Q: What are the target and the starting binder?

A: The target is TusA, a tRNA 5-methylaminomethyl-2-thiouridine synthase from Rickettsiella: MNNRSVYNIHEDCELSGNTAKNSSTKNIYRLDARRLLCPLPVIRVQERVKQLNAGDILEVVCTDKGSLSDISAWCRVHGHHLVSSHSQQREIFMTVQVGSA

The starting nanobody is: QVQLVESGGSLVQPGGSLRLSCAASGRTSSNRVEGWFRQAPGKEREFVAAIMWLLDAINYADSAKGRFTLSRDNTKNTVYLQMNSLKPDDTAVYYCAANQGASLMLFLRRPDYWGQGTQVTVSS

Co-folded model of the target and the binder:
């Protein structure tokens, strides 16, 4: 009830080696999708989320404006939560919390 | 504008404990990231701990894990850093920091808002 979730931050290169071992720890992952055009950013998100557990957080950065709409819609269809989005200097940052499958 | 006011810094003995507070005011977002950095003399400012407010998700730097606990009080719009088992290496100015968006990635890169800092000194 008053429990806080502690999240570990992982860079893209670290994601492939560590997620299977830390079942008791929720994780925050980064996905760099800059300079990719639609539909590549949402495809990358989809591929990465398959490797994540419910409750994990995926922060995505992209530069293609259509990606916000694509990723938002994809999250709705698959039961994931788009927590926020923020644009800064032509980069779009999105925070996704992975839902229960 | 967001204003951040730190308090609680003082002189403590090694092994002691100290609780820092950061009260936020102004146009704060419930979807913000807020946390602490510190800067020791002659060193670069380094991350200590942060909370993603909406998600109630907390991240600690390796140097803080196990010894420091971050918590918040939504009704006071305040974040606390409980520091236990303090060591001389923890001596630094501690800064509260915040971003208005829910991106820890952006917060770690560069926070939008900073407090003035509070001095923590650990020595006998």

Every structure and outcome here is a model's prediction, a plausible guess rather than a measurement.

Q: Where does the nanobody sit?

A: Mostly across the target's beta strands. Its CDR2 loop meets target Ile28, Ile57 and Val83, while CDR3 covers target Arg30, Glu59, Val61, His86 and Phe93. Numbering runs sequentially along each chain. Swaps are always in the binder, and each candidate is compared with its parent, the best design so far.

Q: Take N31D/L106V. Asn31 in CDR1 grazes target Ser84, and Leu106 in CDR3 rests against target His86 and Phe93. What happens?

A: Predicted binding is about unchanged. Asp31 hydrogen-bonds to Ser84, while Val106 keeps Phe93 but loses His86. Valine may be greasy enough, or the swaps may offset each other. The parent stays.

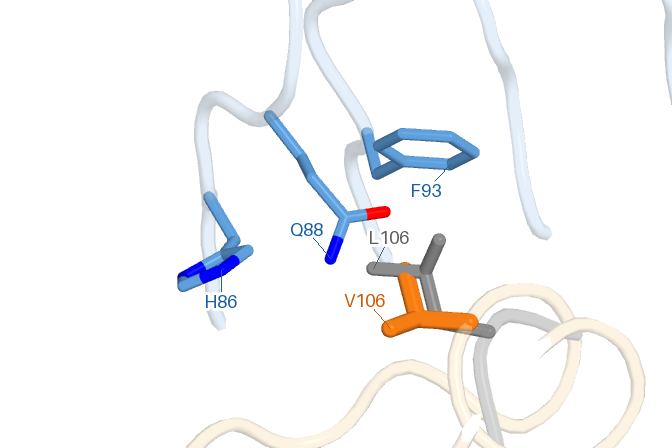
L106V beside target His86, Gln88 and Phe93, with the old side chain gray, the new one orange and target residues blue. Dashes in these pictures mark polar contacts in a single prediction; the discussion ignores those that don't recur across predictions.

Q: What about M105R/R109G in CDR3? Met105 lies against target Arg30, Glu59, Val61 and Phe93. Arg109 forms a salt bridge with target Glu91, though near the like-charged target Arg34.

A: The predicted effect is strongly negative, and the model cannot place the binder reliably. Putting a charge into a partly hydrophobic patch could be costly, as could deleting the salt bridge.

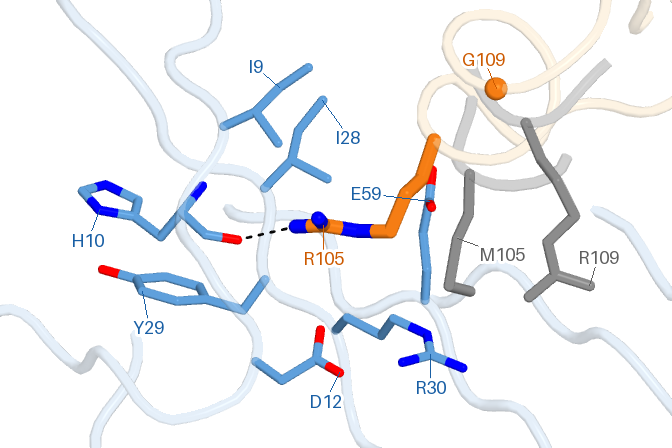
M105R/R109G with target Ile28, Arg30 and Glu59.

Q: And L55V/L106K? Leu55 in CDR2 touches target Ile57 and Val83, and Leu106 touches target His86 and Phe93.

A: This is predicted to bind much worse, with no trustworthy placement. Valine shortens one hydrophobic contact and lysine brings charge to another, so either could be responsible.

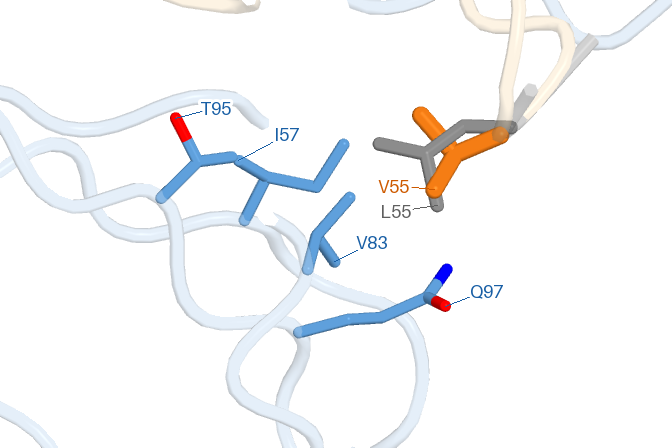
L55V with target Ile57 and Val83.

Q: Ile51 in CDR2 has no consistent contact with the target. What does I51V do?

A: It is predicted to be harmless, but no improvement, so it is not kept. The binder settles differently, yet Val51 also makes no lasting contact, which probably explains the indifference.

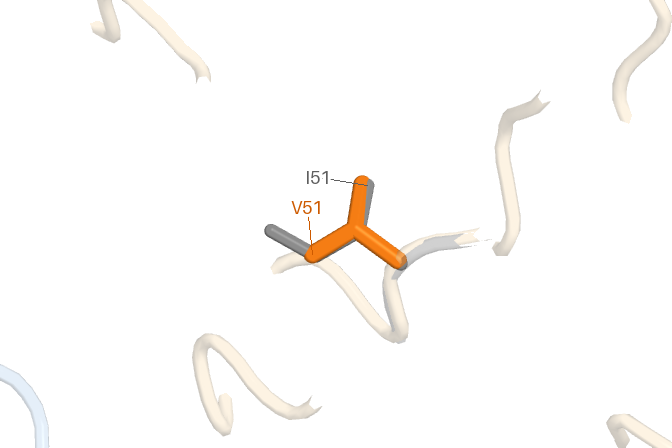
I51V, with the old binder overlaid on the new pose and no target residue close enough to draw.

Q: How does L106G fare, removing the side chain that meets target His86 and Phe93?

A: It brings a large predicted loss, and the docking becomes uncertain. This lone swap suggests the side chain matters, although glycine may also loosen the loop.

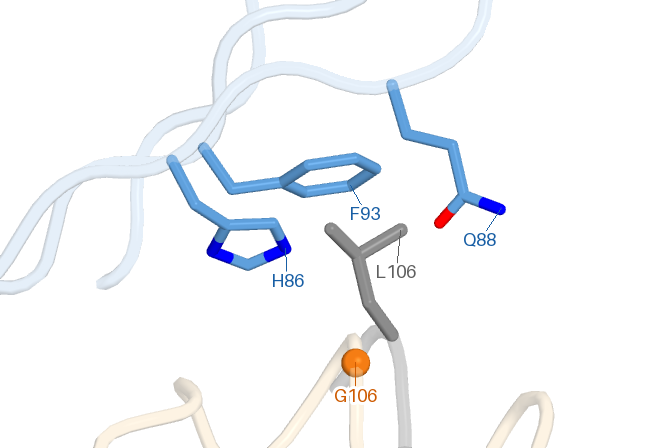
L106G with target His86, Gln88 and Phe93.

Q: Consider L55F/S103R. Leu55 sits against target Ile57 and Val83, and Ser103 in CDR3 hydrogen-bonds to target Glu59.

A: The candidate badly underperforms in silico and finds no dependable binding position. Arginine might seem a natural partner for Glu59, but both new side chains are bulkier, and either may crowd the interface.

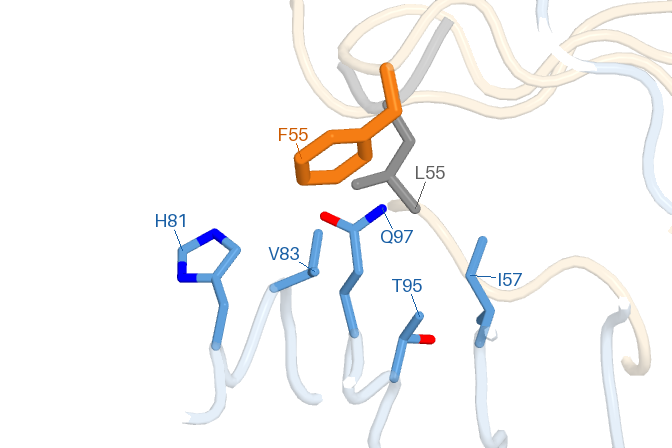
L55F, overlaid on the parent's pose, with target Ile57 and Val83.

Q: What of L104Y/L106M? Leu104 in CDR3 touches target Ile9 and Ile28, with a backbone hydrogen bond to target Glu59. Leu106 meets target His86 and Phe93.

A: The predicted effect is negative. Tyr104 keeps the backbone bond and Ile28, trading Ile9 for contact with target Arg30 and Glu59, while Met106 keeps both partners. The binder moves, gaining some contacts but losing Ser103's bond to Glu59. The larger ring may cause that, though the swaps cannot be separated.

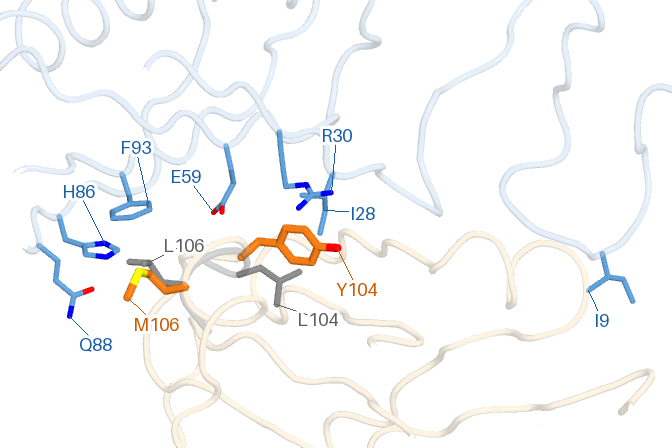
L104Y/L106M with target Ile28, Arg30, Glu59, His86 and Phe93.

Q: And N31I/L55Y, where Asn31 brushes target Ser84 and Leu55 contacts target Ile57 and Val83?

A: It is predicted to bind worse, and its placement is unreliable. An aromatic ring may fit poorly at binder position 55, but Ile31 could share the blame.

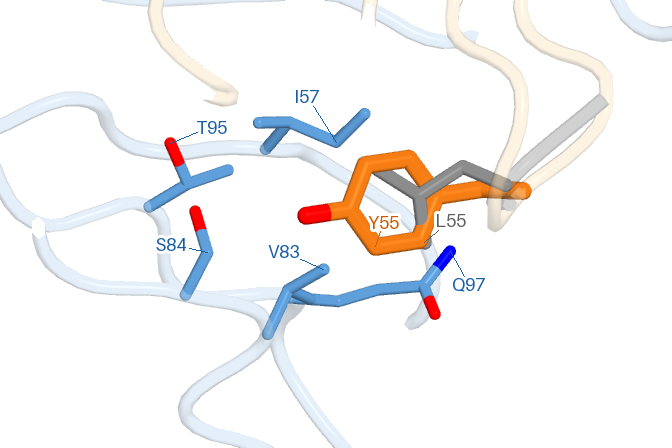
L55Y, overlaid on the parent's pose, with target Ile57, Val83 and Ser84.

Q: What follows from L54K/A102L? Leu54 in CDR2 skims target Val83, and Ala102 in CDR3 only brushes target Glu59, Ser84 and Thr95.

A: A large predicted gain, making this the new parent. The binder repositions, Leu102's backbone hydrogen-bonds to Thr95, and binder Met52 reaches target Ile57. Lys54 has no stable contact. Leucine may seat CDR3 better while lysine suits an exposed position, but neither swap is tested alone.

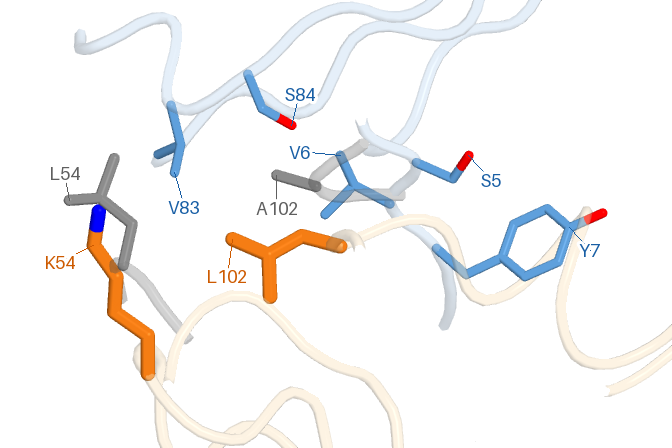
L54K/A102L with target Tyr7, Val83 and Ser84.

Q: On that parent, what does S103V do to binding, given Ser103's hydrogen bond to target Glu59?

A: The predicted effect is neutral, so serine stays. Val103 exchanges the bond for contact with target Phe93, and binder Leu106 leaves target His86. The bond appears replaceable by a small hydrophobic contact.

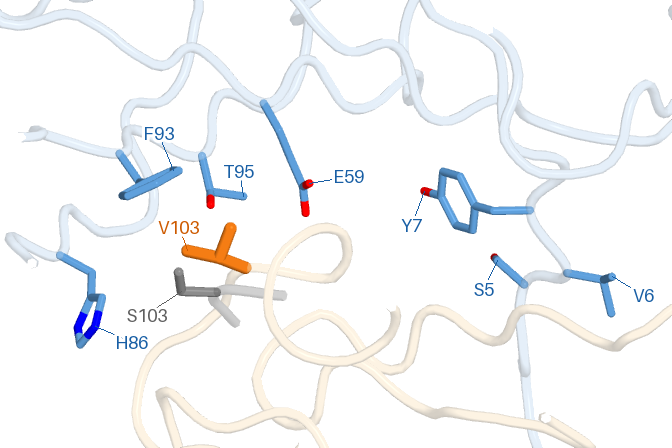
S103V with target Glu59, His86 and Phe93.

Q: How about A57K/S103R? Binder Ala57 in CDR2 touches target Ile28, and Ser103 bonds to target Glu59.

A: This is predicted to be very harmful, leaving no credible docking. Both swaps put long, charged side chains where small ones sat. Arg103 now appears in both of these pairings with large losses, which is suggestive without isolating it.

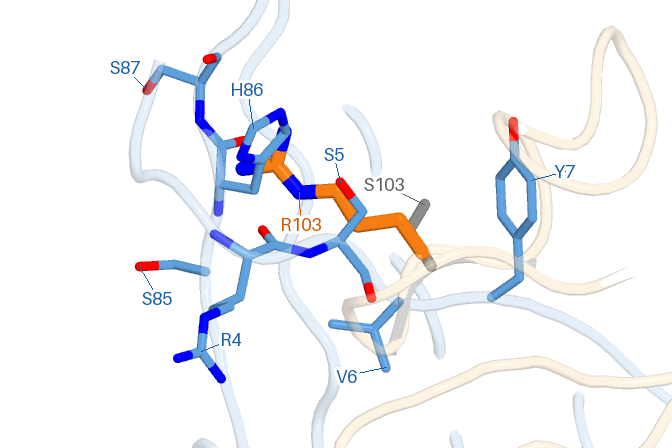
S103R, overlaid on the parent's pose, with target Tyr7, Ser85 and His86.

Q: Take L55M/L106W. Leu55 touches target Ile57 and Val83, and its backbone now bonds to target Lys26. Leu106 lies against target His86 and Phe93.

A: The pair underperforms in silico by a wide margin. Met55 adds target Gln97 but loses the Lys26 bond, and Trp106 adds target Gln88. The binder is displaced, so the added contacts may come at the expense of overall fit.

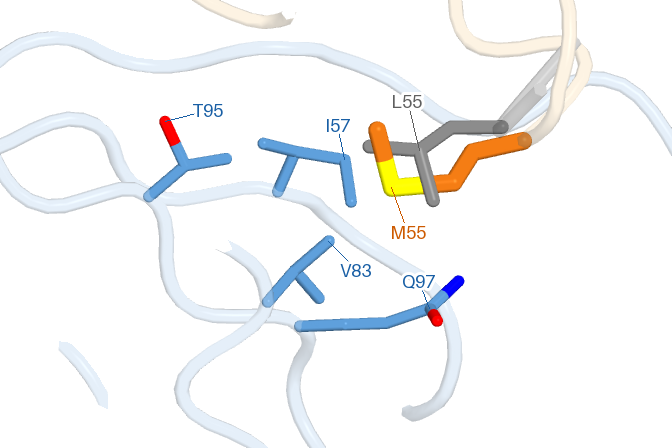
L55M with target Ile57, Val83 and Gln97.

Q: And L106W alone, replacing the leucine on target His86 and Phe93?

A: It too is predicted to bind much worse. Trp106 again adds Gln88, but CDR2 loses its contacts with target Ile28 and its bond to target Lys26, meeting target Arg4 and Tyr7 instead. The big ring seems to lever the binder out of position. It could explain the preceding loss, leaving Met55's effect unknown.

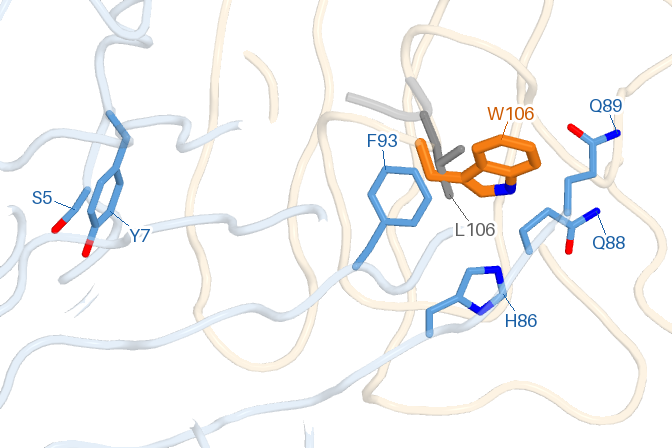
L106W with target His86, Gln88 and Phe93.

Q: What about D56E/M105I? Asp56 in CDR2 grazes target Lys26, and Met105 covers target Arg30, Glu59, Val61 and Phe93.

A: The predicted effect is positive, and this becomes the parent. Ile105 keeps those partners and makes a backbone hydrogen bond to Glu59, while Glu56 still only grazes Lys26. Binder Ile58 gains a backbone bond with Lys26, though binder Leu106 leaves target His86. Beta-branched isoleucine may steady an extended backbone, but the credit belongs to the pair.

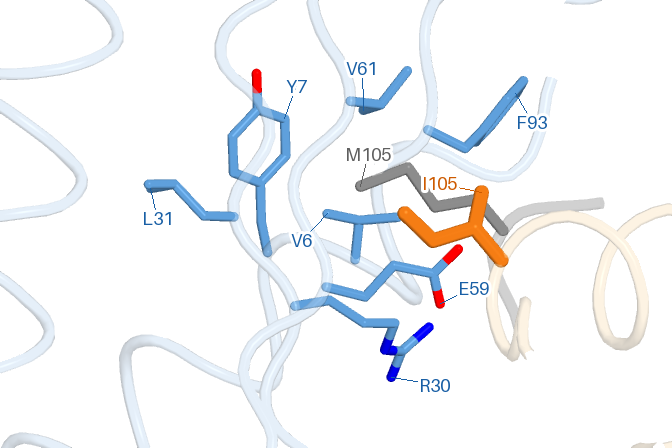
M105I with target Arg30, Glu59, Val61 and Phe93.

Q: Leu106 now rests only on target Phe93. What does L106S do?

A: It gives a predicted loss. Ser106 hardly reaches target Glu59 and Phe93, and as the binder moves, its Met52 loses target Ile28 and Thr95. A small polar group probably cannot replace hydrophobic contact with the ring.

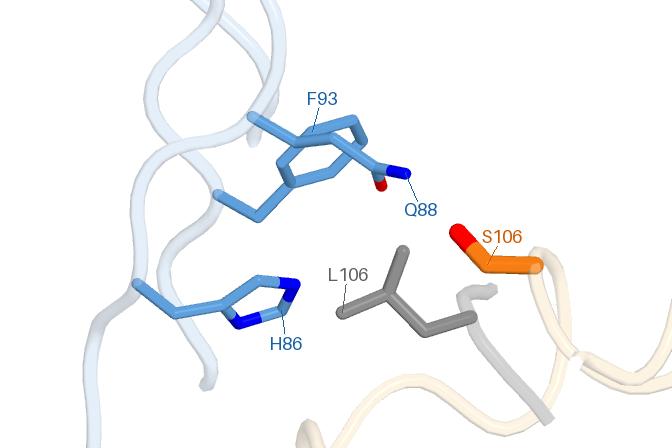
L106S with target His86, Gln88 and Phe93.

Q: And I58T in CDR2, where Ile58 pairs backbone to backbone with target Lys26?

A: It is predicted to be helpful and is carried forward. Thr58 pairs with the backbones of both Lys26 and target Ile28, and binder Leu106 gains target Gln88. Threonine favors strands and is more polar, which may suit pairing along this strand.

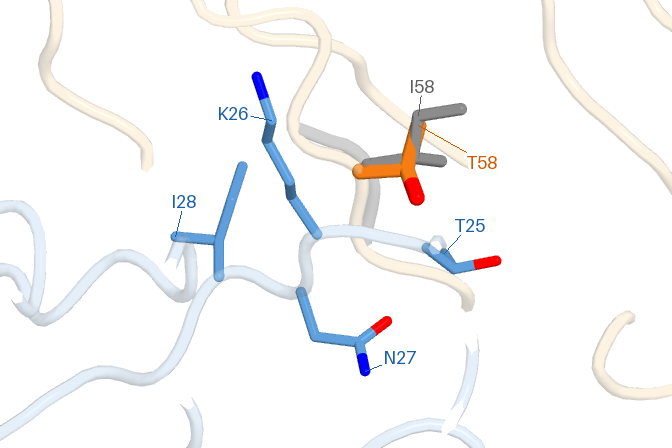
I58T with target Lys26, Asn27 and Ile28.

Q: Consider T58I/I105L. Thr58 pairs with target Lys26 and Ile28. Ile105 touches target Arg30, Glu59, Val61 and Phe93, with its backbone bonded to Glu59.

A: The predicted loss is large. Ile58 loses the pairing, and binder Asn59 loses its hold on Ile28. Leu105 keeps its backbone bond but trades Val61 for target Ile9. The drop seems bigger than undoing threonine's gain would explain, hinting that branching at binder position 105 matters too.

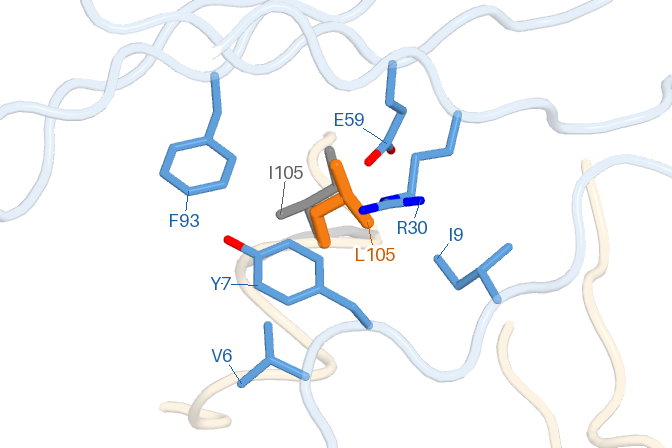
I105L, with the old binder overlaid on the new pose, beside target Ile9, Arg30, Glu59 and Phe93.

Q: What does S103W do, replacing the serine that bonds to target Glu59?

A: It is predicted to be very harmful. Trp103 gives up that bond, bonds to target Ser84 and lies against target Ser85, His86 and Phe93, while binder Leu106 loses target Gln88. Since valine is tolerated here, bulk is a likelier cause than the lost bond.

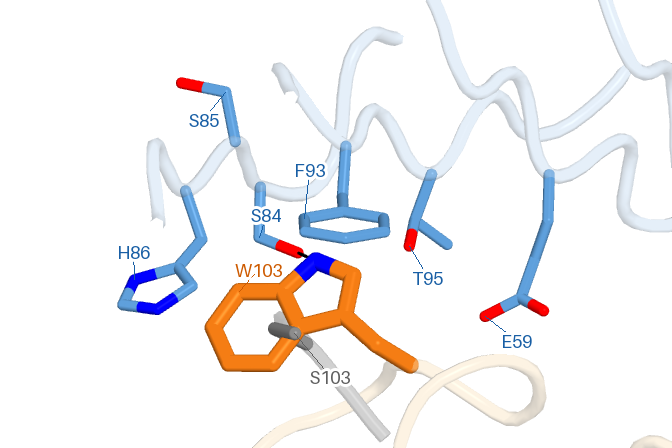
S103W with target Glu59, Ser84, His86 and Phe93.

Q: Which design comes out best?

A: The one carrying L54K/D56E/I58T/A102L/M105I. It is predicted to bind much better than the start, with a confidently modelled interface: QVQLVESGGSLVQPGGSLRLSCAASGRTSSNRVEGWFRQAPGKEREFVAAIMWKLEATNYADSAKGRFTLSRDNTKNTVYLQMNSLKPDDTAVYYCAANQGLSLILFLRRPDYWGQGTQVTVSS

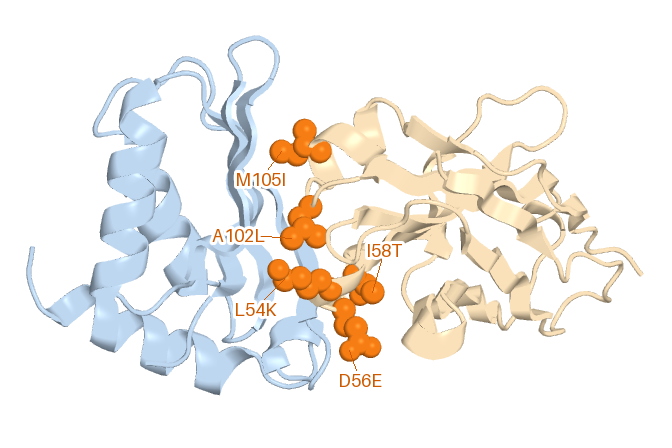
The final complex, with the target pale blue, the binder pale orange and side chains that differ from the start as orange spheres.

Q: What does this target want from a binder?

A: The predictions favor backbone hydrogen bonds flanked by medium-sized hydrophobic side chains. In CDR2, binder Thr58 and Asn59 bond along target Lys26 and Ile28, while binder Met52, Leu55 and Ala57 cover the patch formed by target Ile28, Ile57 and Val83. In CDR3, the backbone of Leu102 bonds to target Thr95, and those of Leu104 and Ile105 to target Glu59. Isoleucine looks best at binder position 105, over target Val61 and Phe93. Position 106 favors leucine, or perhaps valine, against Phe93, and position 103 favors something small, such as serine or valine. Binder Arg109 keeps its salt bridge to target Glu91, though its value is not isolated.

The clearest things to avoid are tryptophan at binder positions 103 or 106, and glycine or serine at 106. Long charged side chains at 57, 103, 105 or 106, and replacements for Leu55, also accompany predicted losses, but only alongside other swaps.